Side-chain substitutions in a nanobody designed against a (2Fe-2S)-binding protein

The target is a (2Fe-2S)-binding protein from Actinomycetes, or possibly a single domain of it, and the binder is a nanobody (VHH) of 120 residues.

Target sequence: MPVKVGKTKDIAPGQMQVVDVEGTTVNVANAQGHLYAFDDTCTHQGCSLARGKLDGITVTCPCHGSQFDVTSGAVLRGPATRPVRSWAVQIEREDVLVQTPDEK

Starting nanobody: QVQLQESGGGLVQAGGSLRLSCAASGSISGFLNMDWDRQAPGKQRELVATIISDGGTEYADSVKGRFTISRDNAKNTVYLQMNSLKPEDTAVYYCNALERLGEVDFETYWGQGTQVTVSS

Folding the sequences together gives this model.
Amino acid sequence: MPVKVGKTKDIAPGQMQVVDVEGTTVNVANAQGHLYAFDDTCTHQGCSLARGKLDGITVTCPCHGSQFDVTSGAVLRGPATRPVRSWAVQIEREDVLVQTPDEK
Amino acid sequence: QVQLQESGGGLVQAGGSLRLSCAASGSISGFLNMDWDRQAPGKQRELVATIISDGGTEYADSVKGRFTISRDNAKNTVYLQMNSLKPEDTAVYYCNALERLGEVDFETYWGQGTQVTVSS
């Protein structure tokens, strides 16, 4: 079921916020005016992607420079070789809601 | 501004080997990582191999066990040894590098690519 994680006004374009959703650290990113959610843990060695840089739809991990497409979680640059999980984002009025990837 | 130049591509029969080189116009010892990517006609560019500043390496599953990335900091060169080549390895291979310019400030450098063609 979707979980409220914040308000749209709190995440400006180019910003990322980290929230805990039932023990999982989830990154909520505003890429060019659109909100996307994905696991905050880099698939290489576990660094926080929110500590890195969001440029357009690309997030760069600060530890070893892995890059991911925030719209899909796909890997764009190593050393990571596996995607991050993408979480569904819903906007209800001003509320941001995310849904775990295990729900279909 | 660092420039990257790939060489070593060519035509090779399936089962053969090639060694690609990526020569940098400046020091590579400060790069956060360097990648080999490839792009086949009509397909998206894909990551092949990465080497990071401490020497760690990672590979796409499709090339693991057949390809080896390495570097020589004294020659400012990164290599991709490609063994047991298959027709599906046919692609333009690109060298690229990521440099950290500040805490969260990064720059990427790309070569122009070298063609690898594997005939059956």

The site consists largely of target loops, including His44, Pro62 to His64 and Val75 to Thr81, together with strand residues such as Lys53, Thr60, Gly65 and Gln67. All three complementarity-determining regions (CDRs) of the nanobody meet this surface. Residues are numbered sequentially along each chain, without an antibody numbering scheme.

Every structure and outcome described here comes from computation, and none from measurement. Each variant carries one substitution made on the running best, initially the starting nanobody, and is carried forward only if it ranks better.

1. Thr50Asn, in CDR2, ranks better than the starting design and becomes the running best. Threonine rests against target Gly78 and Pro79. Asparagine preserves these contacts and adds a hydrogen bond to the Gly78 backbone, so the gain plausibly comes from an amide that reaches the main chain. Elsewhere, binder Leu47 gains contact with target Thr81, while binder Leu32 loses target Gly65.

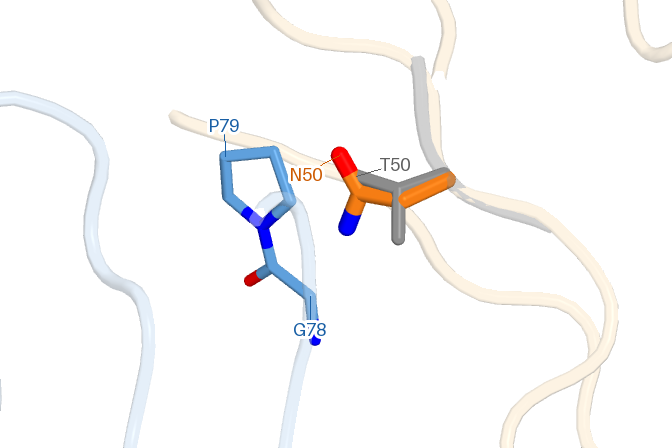
Thr50Asn, with the old side chain in gray, the new one in orange, and target Gly78 and Pro79 in blue. The close-ups each come from a single predicted structure, whose polar contacts are dashed; the text follows the consensus of the predictions, so the two can differ.

2. Asp35Leu, in CDR1, is predicted to diminish binding sharply. Aspartate forms a salt bridge with target Arg77 and a hydrogen bond to the Gly78 backbone, whereas leucine merely lies against Gly78. Binder Asn33 and Asn50 also lose their bonds to that backbone, although binder Glu58 gains hydrogen bonds to target His44 and Gln45. Removing the arginine's countercharge appears to unsettle the surrounding polar network.

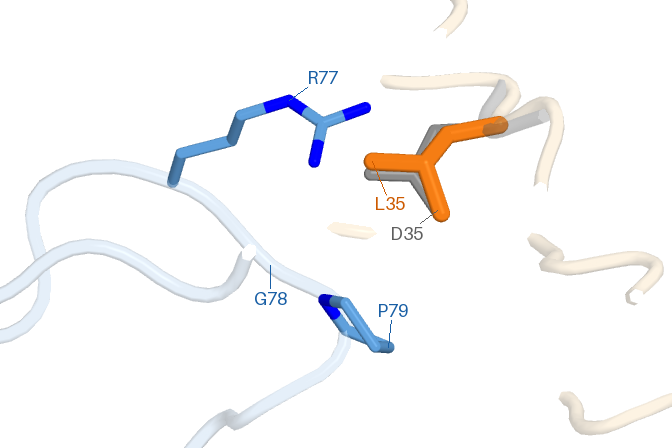
Asp35Leu beside target Arg77, Gly78 and Pro79, with the old binder laid onto the new pose.

3. Asp105Tyr, in CDR3, ranks worse than the running best. The substitution exchanges a small acid for a neutral aromatic ring, but neither side chain engages the target consistently, so the contacts do not explain the decline.

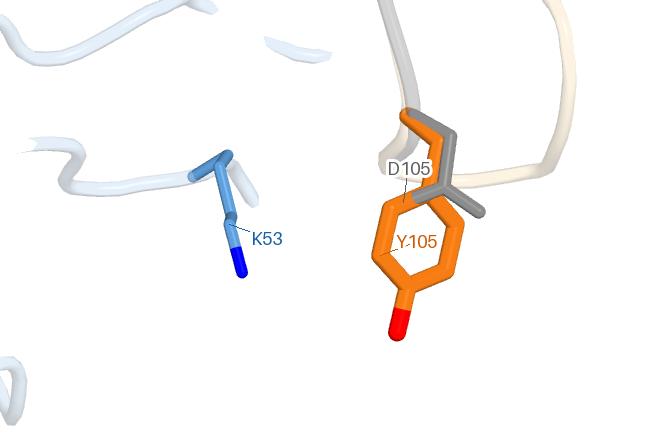
Asp105Tyr, shown with target Lys53.

4. Ile52Tyr, in CDR2, ranks far worse. Isoleucine sits against the rings of target His64 and Pro79, a surface suited to a compact aliphatic group. With tyrosine, the nanobody cannot be placed reliably on the target, perhaps because the longer, rigid side chain does not fit that space.

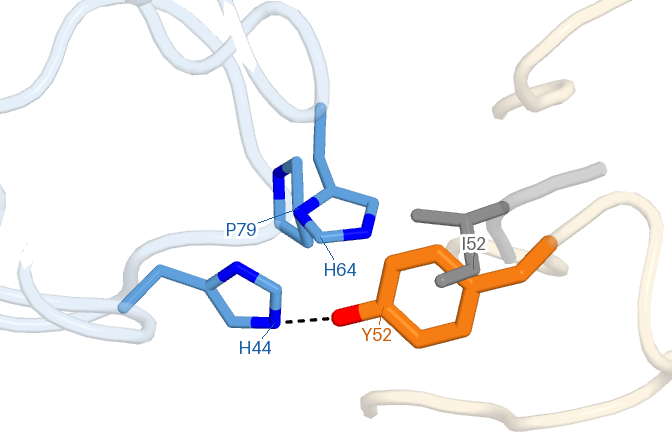
Ile52Tyr, with target His44, His64 and Pro79.

5. Thr108Phe, in CDR3, brings a large drop in predicted binding. Threonine only grazes target Arg77, while phenylalanine settles against target Gln67. That added contact does not account for the result, although a bulky ring close to Arg77 might be difficult to accommodate.

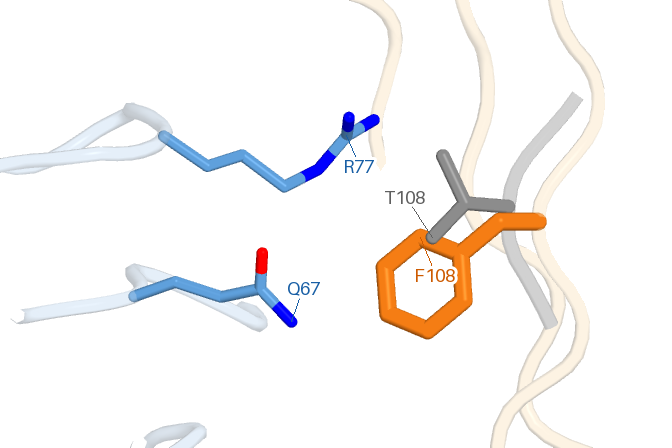
Thr108Phe near target Gln67 and Arg77.

6. Asn96Leu, in CDR3, ranks much worse. Asparagine makes a hydrogen bond to target Arg77, and the leucine variant yields no dependable model of the complex. The two side chains are similar in size, which suggests that the cost lies in offering a hydrocarbon to a guanidinium group that previously had a polar partner.

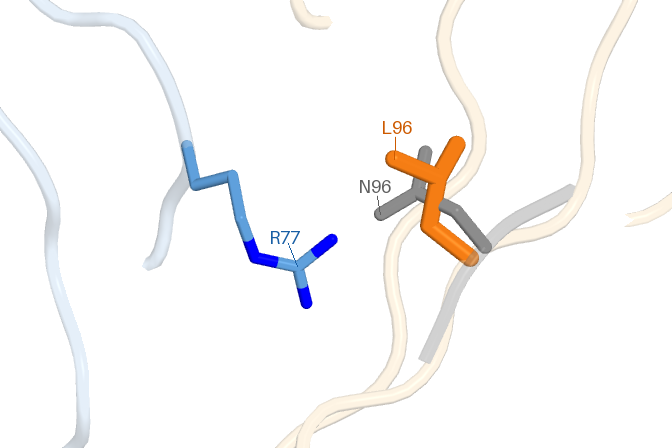
Asn96Leu alongside target Arg77.

7. Asn33Ser, in CDR1, leaves predicted binding essentially unchanged, and the running best keeps its asparagine. Asn33 forms hydrogen bonds with target Arg77 and with the backbone of His64 and Gly78. The shorter serine retains only the bond to Arg77, so in this background the backbone bonds seem dispensable.

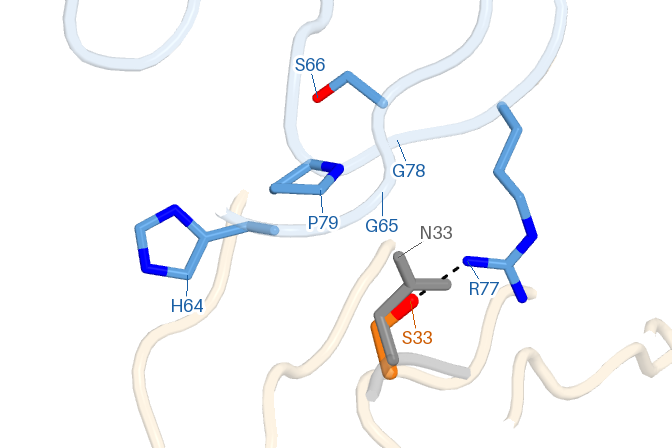
Asn33Ser among target His64 to Ser66 and Arg77 to Pro79.

8. Asn50Met is predicted to diminish binding greatly. The asparagine in CDR2 lies against target Gly78 and Pro79 and bonds to the Gly78 backbone. With methionine, the binding arrangement becomes uncertain. Its longer side chain has no hydrogen-bond donor and probably suits this close approach to the main chain less well than either asparagine or threonine.

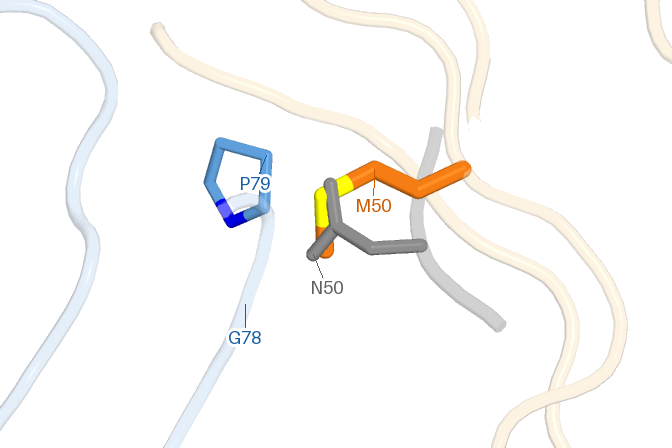
Asn50Met next to target Gly78 and Pro79.

9. Asn96Ser is predicted to boost binding, and the running best now carries Thr50Asn + Asn96Ser. Serine forms a hydrogen bond with target Arg77 just as asparagine does, so the contacts alone do not reveal the advantage. The smaller hydroxyl may satisfy the arginine with less crowding. Together with the leucine variant, this points to a preference for a small polar residue here.

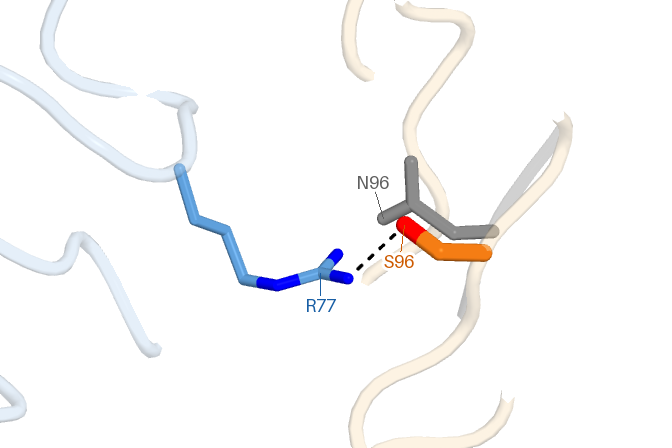
Asn96Ser alongside target Arg77.

10. Asn33Tyr ranks far worse than the new running best. In that design, Asn33 lies against target Arg77 and forms hydrogen bonds both to it and to the backbone of His64, Gly65 and Gly78. The tyrosine variant has no well-defined placement, and its ring is probably too large for a position between these target segments.

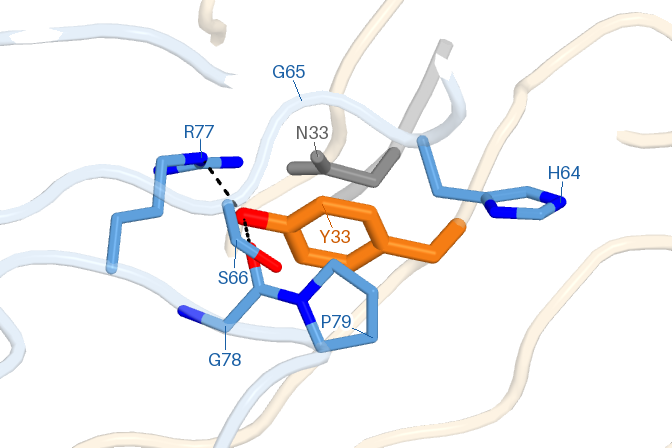
Asn33Tyr, with target His64 to Ser66 and Arg77 to Pro79.

11. With Leu98Thr, in CDR3, predicted binding falls steeply. Leucine covers target Gly65 and leans on Arg77, while the threonine variant gives no trustworthy complex. Glycine leaves room for a partner's side chain, and the shorter, more polar threonine may be unable to fill it.

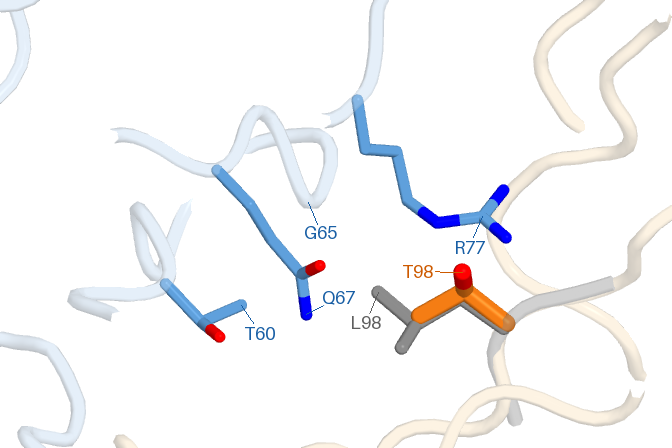
Leu98Thr laid onto the earlier design's pose, with target Thr60, Gly65, Gln67 and Arg77.

12. Asn33Asp ranks much worse. An acid might seem a natural partner for target Arg77, yet the nanobody's position is no longer predicted reliably. Aspartate keeps the shape of asparagine but cannot donate hydrogen bonds to backbone carbonyls. Since serine earlier gives up the backbone bonds at little cost, the charge itself is a likely problem, whether near the target's carbonyls or near binder Asp35.

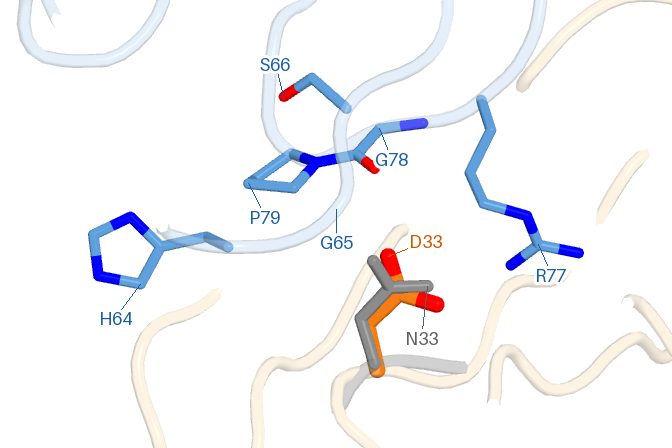
Asn33Asp laid onto the earlier design's pose, with target His64 to Ser66 and Arg77 to Pro79.

13. Asn50Lys is expected to diminish binding severely. It removes the amide that bonds to the backbone of target Gly78, and no convincing arrangement emerges. Lysine shares methionine's length, which supports the inference that this position needs a short side chain. Its positive charge may also be unwelcome near target Arg77.

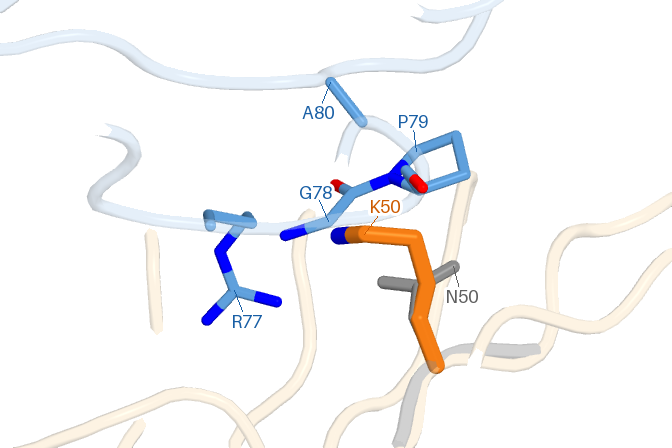
Asn50Lys laid onto the earlier design's pose, with target Arg77 to Ala80.

14. Arg100Leu, in CDR3, ranks worse. Arginine makes a hydrogen bond to the backbone of target Pro62, whereas leucine finds no lasting contact. Binder Val104 gains packing against target Lys53, but this apparently does not make up for the missing bond.

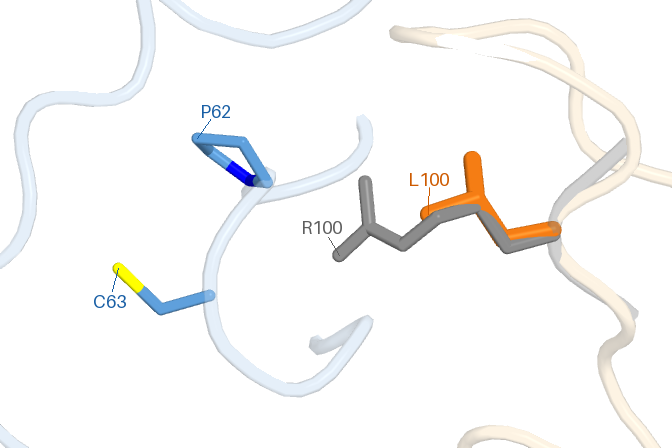
Arg100Leu, shown with target Pro62 and Cys63.

15. Glu58Leu, in CDR2, ranks far worse. Glutamate lies along target His44 and Pro79, a packing role that leucine might be expected to fill, but the variant cannot be positioned with confidence. The contacts offer no clear reason, though glutamate's unbranched stem or its polar tip may matter.

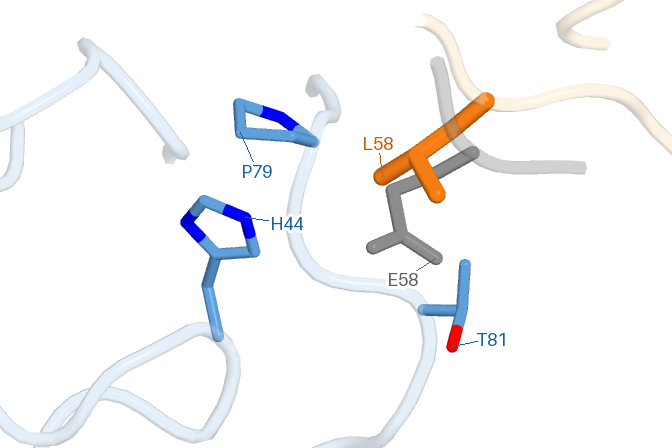
Glu58Leu near target His44, Pro79 and Thr81.

16. Phe106Ser, in CDR3, greatly diminishes predicted binding. The phenyl ring rests on target Lys53 and Thr60, while serine scarcely reaches Thr60. The losses also spread: binder Asn33 gives up its bond to the target Gly78 backbone, and binder Leu98 and Val104 part from target Arg77 and Gly52, respectively. The ring therefore seems to steady CDR3 against the target's strands and to support neighboring contacts.

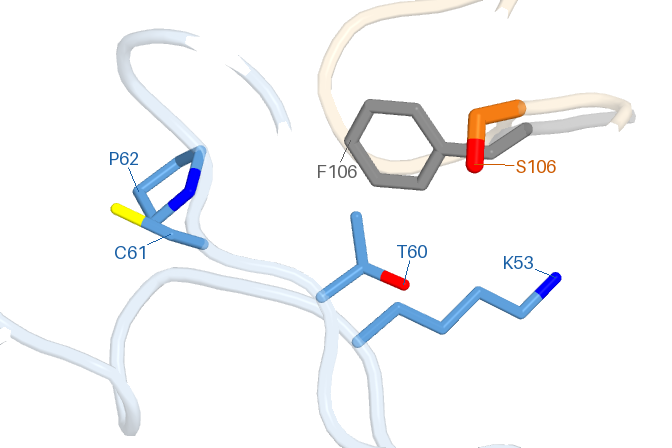
Phe106Ser, with target Lys53, Thr60, Cys61 and Pro62.

17. Asn33Ser, now made in the presence of binder Ser96, ranks worse. In place of asparagine's hydrogen bonds, serine only brushes target His64, Arg77 and Gly78, without the Arg77 bond it keeps in variant 7. Binder Phe106 also loses contact with target Lys53. The two backgrounds differ only at position 96, which suggests that the network around Arg77 tolerates serine at either 33 or 96 more readily than at both.

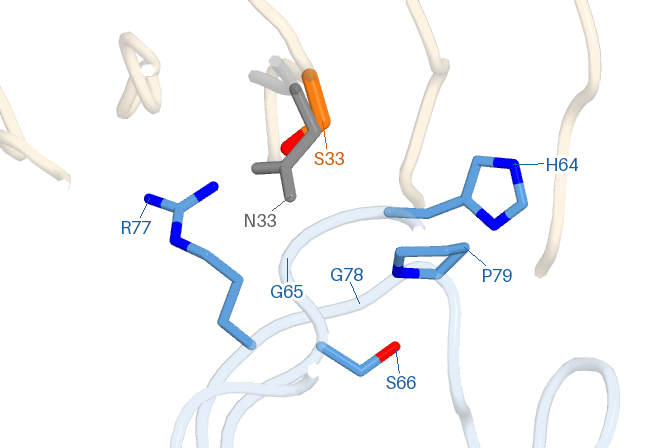
Asn33Ser, shown with target His64 to Ser66 and Arg77 to Pro79.

18. Arg100Glu is predicted to diminish binding sharply. Like leucine, glutamate loses the bond to the target Pro62 backbone and makes no persistent contact of its own. Binder Asn33 additionally loses its bond to the backbone of target Gly65. The larger penalty may reflect the charge reversal, since a carboxylate is a poor neighbor for a carbonyl oxygen.

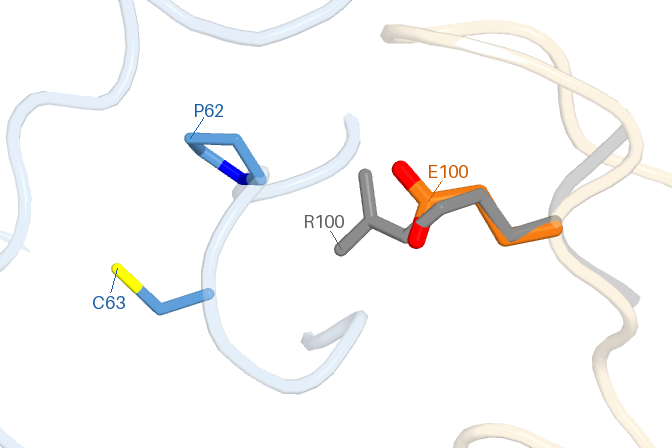
Arg100Glu, with target Pro62 and Cys63.

The best design overall is Thr50Asn + Asn96Ser. It ranks far better than the starting nanobody, and its interface is predicted with moderate confidence.

Final nanobody: QVQLQESGGGLVQAGGSLRLSCAASGSISGFLNMDWDRQAPGKQRELVANIISDGGTEYADSVKGRFTISRDNAKNTVYLQMNSLKPEDTAVYYCSALERLGEVDFETYWGQGTQVTVSS

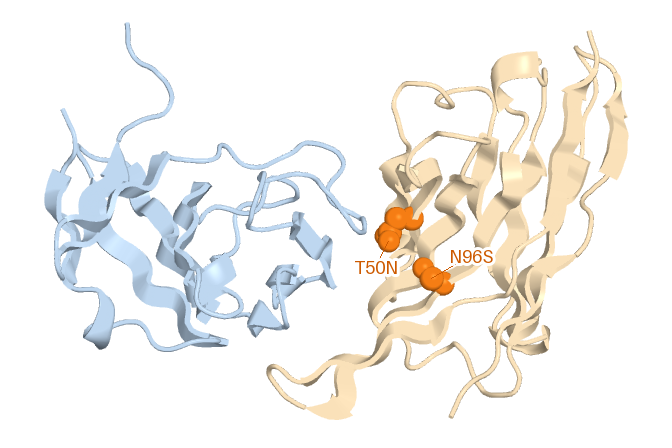
The final complex, with the target in pale blue, the binder in pale orange and the Thr50Asn + Asn96Ser side chains as orange spheres.

The predictions favor a binder that surrounds target Arg77 and the nearby backbone with short polar side chains. On the binder, Asp35 supplies the countercharge, Ser96 bonds to the arginine, Asn50 reaches the target Gly78 backbone, and Asn33 links this loop to target His64 and Gly65. Around that center they favor closely fitted packing: binder Ile52 on target His64 and Pro79, binder Leu98 on target Gly65 and Arg77, and the aromatic binder Phe106 on target Lys53 and Thr60. They also favor retaining binder Glu58 beside target His44, and binder Arg100 as a hydrogen-bond donor to the target Pro62 backbone.

The changes to avoid, by the same predictions, are leucine at binder positions 35, 58 or 96, long side chains at 50, aromatic rings at 33, 52, 105 or 108, and small polar residues at 98 or 106. Acids at 33 or 100, leucine at 100, and serine at both 33 and 96 are likewise disfavored. The modelled gains come from adjusting the reach of side chains that are already polar, while leaving the surrounding packing residues in place.